# A nanobody against a RapZ C-terminal domain

The target is a RapZ C-terminal domain-containing protein from Bacteroidota.

Target sequence: MGEVFVFDCRGILNPGREEIYKTKTGKDIEVIQYLESKTKMPEFLRHVFDVVDTQVEDFLQRGFEDMMISFGCTGGQHRSVYAAERTAAHLRDKYGIEHIDVLHMEQSPHDRNRSFGGQL

Starting nanobody, numbered sequentially like the target: QVKLEESGGGSVQAGGSLRLSCAASGHIDDRYAWGWFRQVPGKEREGVARISRRNGKAWYADSVRDRFTISQDNAKNTVYLQMNSLKLEDTAIYYCTLVRLEAGDGVRLSAVWGQGTQVTVSS

Every structure and binding outcome here is computed, not measured.

## CDR3 beside the target's strand

What happens with V107Y and A111R? The binder's Val107 forms a backbone hydrogen bond with target Ile69 and nestles among Ile69, Ala84, Thr87 and Ala88. Its Ala111 rests on target Phe59 and bonds to the Glu65 backbone.

Prediction: Binding is much weaker, so the starting design remains the baseline. The variant finds no reliable placement. Either larger side chain could crowd a site where the two backbones lie close together.

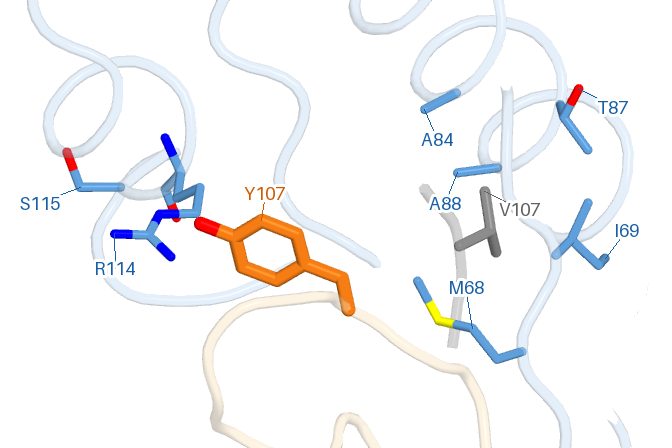
V107Y, overlaid on the baseline pose near target Ile69, Ala84, Thr87 and Ala88, with the old side chain gray, the new one orange and target residues blue. Throughout, dashed lines are the polar contacts of just the one model drawn; some don't hold up in repeat predictions, and the text doesn't count them.

How about D29M with S110A? The binder's Asp29 has no consistent contact, and its Ser110 only grazes target Glu65 and Asp66.

Prediction: The pair is expected to reduce affinity sharply. Neither new residue engages the target, and framework Glu44 and Arg45 let go of target Gln61 as Glu44 pairs with Arg62. The local contacts do not explain so large a loss.

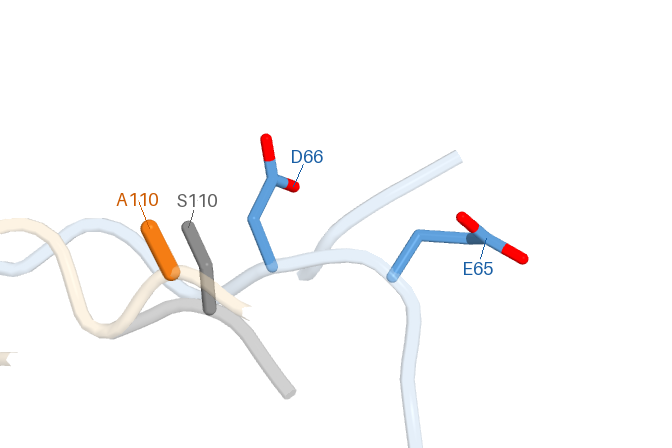
S110A beside target Glu65 and Asp66.

## CDR1 and the base of CDR3

What do W34Y and V99L do? The binder's Trp34 makes no lasting contact with the target, while its Val99 leans on target Ile97.

Prediction: Binding is stronger, and this variant becomes the baseline. Leu99 keeps Ile97 and also reaches target Leu60, although binder Arg50 loses its bond to the target's Lys94 backbone. Tyr34 stays out of contact. A longer hydrophobic side chain bridging the two target residues is a plausible cause, but an indirect effect of Tyr34 cannot be excluded.

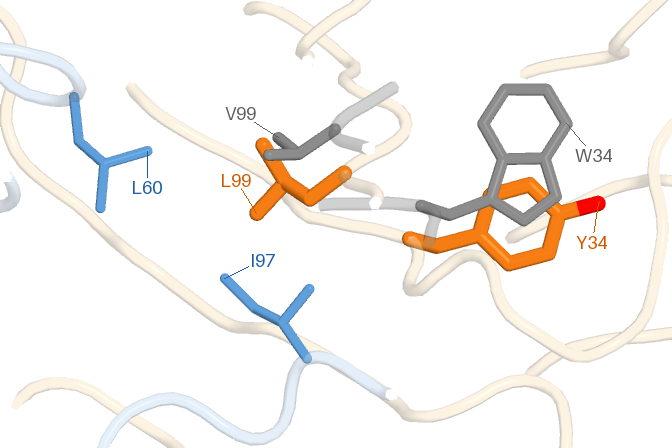
V99L and W34Y, with target Leu60 and Ile97.

Where do D30T and L99F lead? The binder's Asp30 does not engage the target, and its Leu99 spans target Leu60 and Ile97.

Prediction: The replacements are tolerated, with about the same result, and the baseline stays. Thr30 makes no contact, while Phe99 adds target Phe59. The pose shifts, however, and binder Arg50 and Leu109 lose packing against target Tyr95 and Val56, respectively. Gains and losses may cancel.

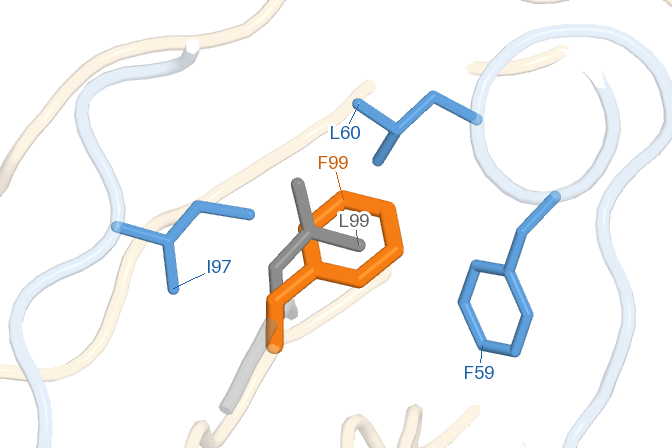
L99F among target Phe59, Leu60 and Ile97.

## The middle of CDR3

What follows from R31G and R108Q? The binder's Arg31 lies against target Ile100. Its Arg108 forms a salt bridge with target Asp66 and rests on Met68.

Prediction: The combination is highly damaging and is dropped. Gly31 merely brushes target Glu98 and Ile100, and Gln108 keeps Met68 but lacks the charge for a salt bridge. Either loss could contribute.

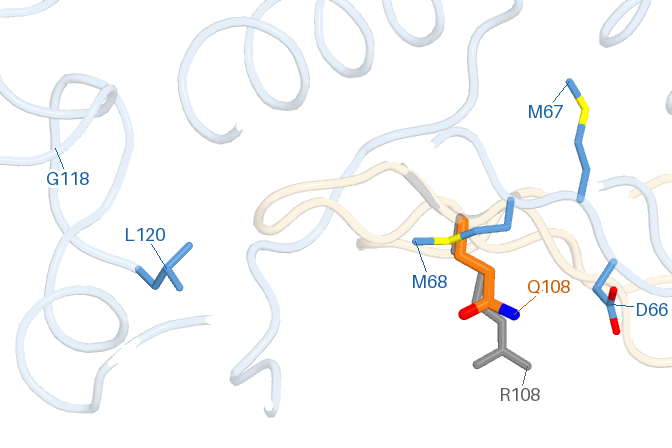
R108Q near target Asp66, Met67 and Met68.

How does the binder fare with G106V and V107Y? Its Gly106 skims target Met68, Ile69, Phe71 and Ala84, and its Val107 sits between the target's Ile69 and the helix carrying Ala84.

Prediction: Binding is far weaker than the baseline's. No dependable pose emerges. Tyrosine may again be too bulky, and valine may restrict a backbone that glycine leaves flexible.

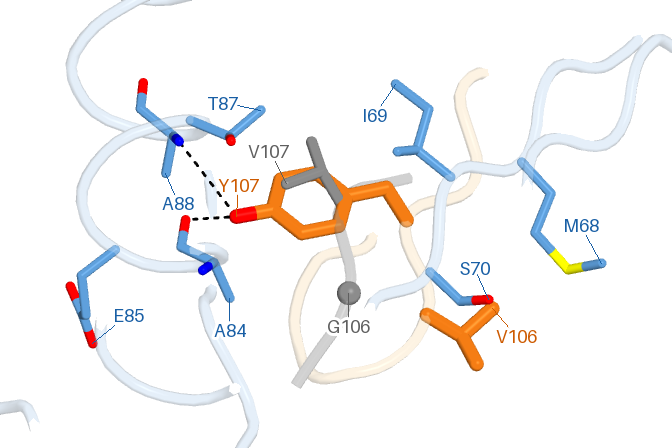
G106V and V107Y near target Met68, Ile69, Ala84 and Ala88.

What about E102D and S110E? The binder's Glu102 lightly touches target Ile100, and its Ser110 lies at the edge of target Glu65 and Asp66.

Prediction: These replacements are expected to reduce affinity, so neither is kept. Asp102 just reaches target Arg92, while Glu110 brings a negative charge close to Asp66. Repulsion may contribute, though it cannot explain why the variant with neutral Ala110 also loses ground.

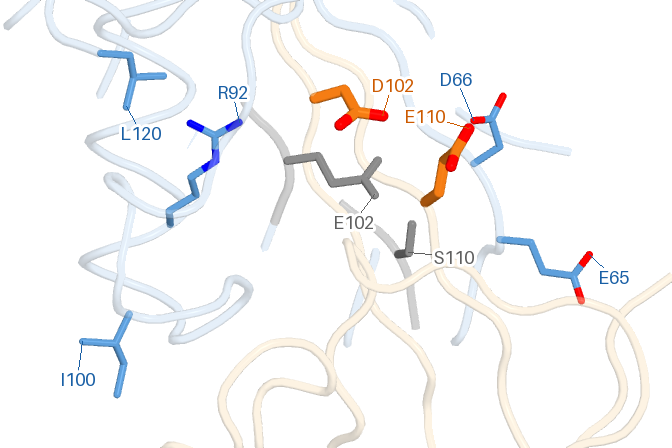
E102D and S110E, with target Glu65, Asp66, Arg92 and Ile100.

What comes of A103V with R108S? The binder's Ala103 forms backbone hydrogen bonds with target Ile100 and Val102, and its Arg108 engages target Asp66 and Met68.

Prediction: Binding is much weaker, and the baseline stands. Val103 gains packing against target Ala84, Glu85, Ala88 and His99 but loses the backbone bond to Ile100. Ser108 gives up the salt bridge and scarcely reaches Met68. The added packing apparently cannot offset these losses.

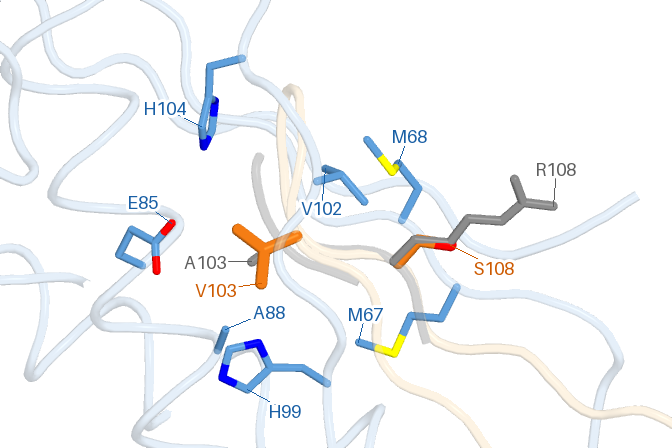
A103V and R108S near target Met68, Glu85, Ala88, His99 and Val102.

## CDR1 and CDR2 at the target's Glu98 loop

What is the effect of A33S and R54G? The binder's Ala33 now only grazes target Gly96 and Ile97, while its Arg54 packs against target Glu98 and forms a salt bridge with it.

Prediction: The pair is expected to enhance affinity, and it joins W34Y and V99L in the new baseline. Ser33 hydrogen-bonds to the backbone of target Gly96 and Glu98. Gly54 makes no steady contact, but binder Ser52 regains a hydrogen bond to Glu98 that it has in the starting design. Small hydroxyl groups seem to suit this loop, although the two replacements are not tested separately.

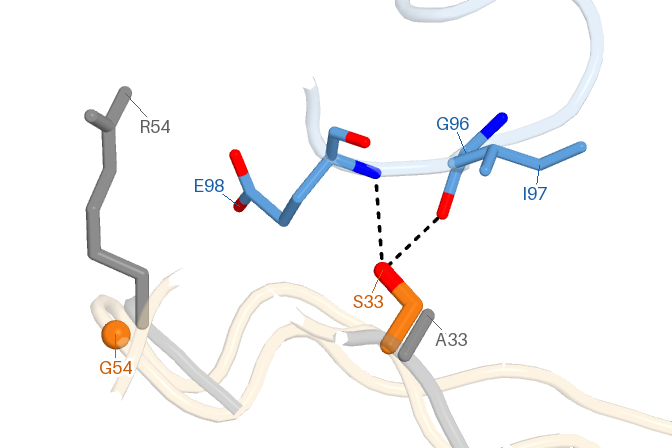
A33S and R54G beside target Gly96, Ile97 and Glu98.

## Along CDR3 and across to CDR2

How do L101K and G104A perform? The binder's Leu101 contacts target Leu91, Ile97 and His99 and bonds to the backbone of Glu98 and Ile100. Its Gly104 passes lightly over target Ser80, Val81, Ala84 and Val102.

Prediction: Binding is far weaker, and both are discarded. The complex cannot be modelled with confidence. Lysine would put a charge in a largely hydrophobic site, and alanine might hinder the loop's turn.

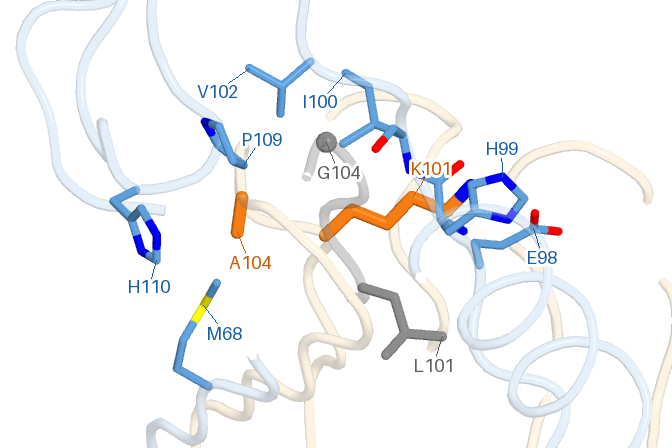
L101K and G104A, overlaid on the baseline pose near target Glu98, His99, Ile100 and Val102.

What happens with R100V and V107Y? The binder's Arg100 rests on target Ile100, and its Val107 occupies the pocket lined by target Ile69, Ala84, Thr87 and Ala88.

Prediction: This pair is severely damaging. Its pose is unreliable, as in both earlier Tyr107 variants. With three different partners giving the same result, tyrosine's bulk is the likeliest cause, and little can be said about Val100.

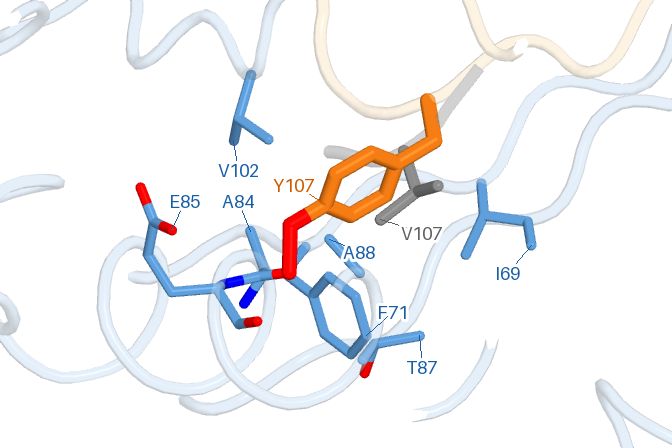
V107Y near target Ile69, Phe71, Ala84, Thr87 and Ala88.

And A103M with R108Y? The binder's Ala103 pairs with the backbone of target Ile100 and Val102, while its Arg108 holds the salt bridge to target Asp66.

Prediction: Affinity is expected to fall steeply, leaving the baseline in place. No trustworthy pose is found. Methionine may crowd the backbone pairing, and tyrosine cannot supply the positive charge.

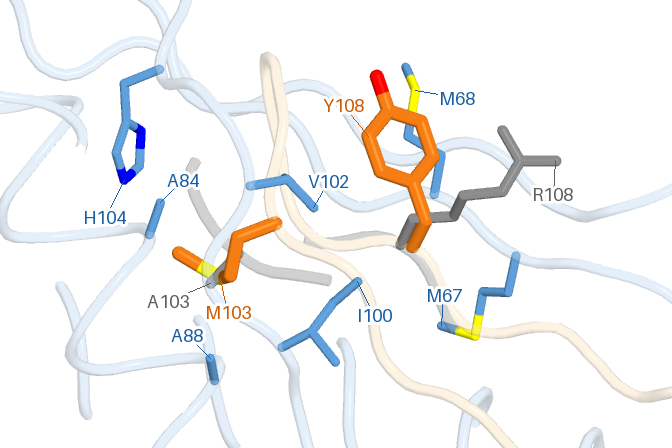
A103M and R108Y near target Met68, Ala84, Ala88, Ile100 and Val102.

What do V107M and R108F bring? The binder's Val107 sits against target Ile69 and the neighboring helix, and its Arg108 pairs with target Asp66.

Prediction: Binding is much weaker, so the pair is set aside. The placement is again uncertain. Methionine, like tyrosine, may outgrow the pocket, but the removal of the salt bridge could also be responsible.

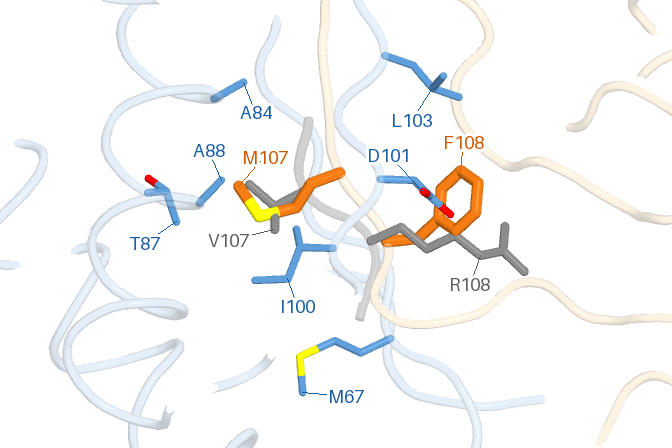
V107M and R108F near target Met67, Ala84, Thr87 and Ala88.

Where do D105L and S110N take the design? The binder's Asp105 touches target Ser80, and its Ser110 brushes target Glu65 and Asp66.

Prediction: The variant is expected to reduce affinity greatly and is not adopted. Leu105 contacts target His104 instead, Asn110 has no steady partner, and framework Arg45 loses its backbone bond to target Gln61. The cause is unclear. All three Ser110 variants fare worse, so serine may help shape the loop.

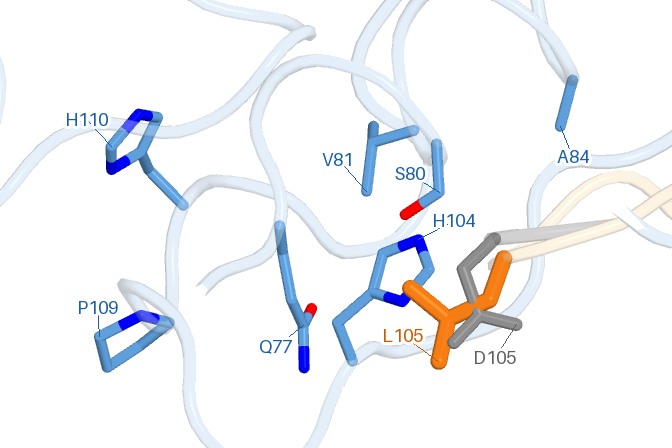
D105L near target Ser80, Val81 and His104.

What results from S52Y and R108H? The binder's Ser52 packs against and hydrogen-bonds to target Glu98, while its Arg108 forms the salt bridge with target Asp66.

Prediction: Binding is far weaker, and the baseline holds. Tyr52 still touches Glu98 but loses the hydrogen bond, and binder Ser33 loses its bonds to the target backbone. His108 contacts target Met68 and hydrogen-bonds to Asp66 without a salt bridge. Crowding at the loop and loss of charge may both matter.

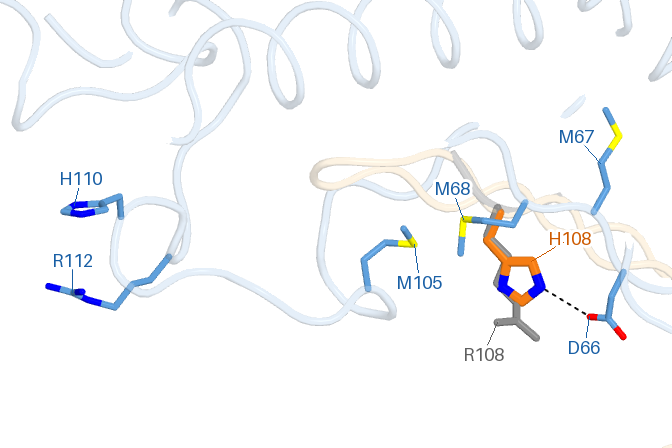
R108H beside target Asp66, Met67 and Met68.

## The whole interface

The best design carries A33S, W34Y, R54G and V99L. Its predicted binding is much stronger than the starting design's, with moderate confidence in the modelled interface.

Final sequence: QVKLEESGGGSVQAGGSLRLSCAASGHIDDRYSYGWFRQVPGKEREGVARISRGNGKAWYADSVRDRFTISQDNAKNTVYLQMNSLKLEDTAIYYCTLLRLEAGDGVRLSAVWGQGTQVTVSS

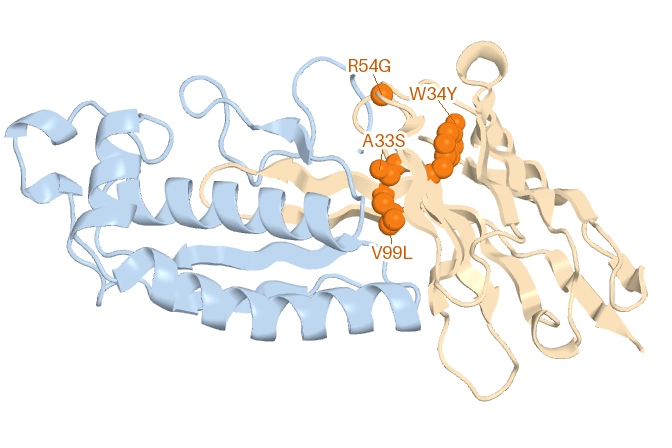
The final complex, with the target pale blue, the binder pale orange and side chains that differ from the start as orange spheres.

The predictions favor a CDR3 that pairs its backbone with the target on two sides: binder Leu101 and Ala103 along target Glu98 to Val102, and binder Val107, Leu109 and Ala111 along target Glu65 to Ile69. Framework Phe37, Arg45 and Trp113 cover the target's Leu60 to Phe64 stretch.

Among the binder's side chains, they favor leucine at 99 to span target Leu60 and Ile97, with phenylalanine tolerated. Hydrophobic Leu101 and Leu109 complete that packing, and compact Val107 suits the pocket at target Ile69. Arginine at 108 complements target Asp66, and serines at 33 and 52 bond to the target's Glu98 loop, where binder Arg54 appears dispensable.

The predictions argue against bulk at binder positions 52, 103, 107 and 111, charge at 101, and replacing Gly104, Gly106, Arg108 or Ser110. Because every variant changes two residues, these preferences are inferences, best supported where a pattern recurs, as at 107 and 108.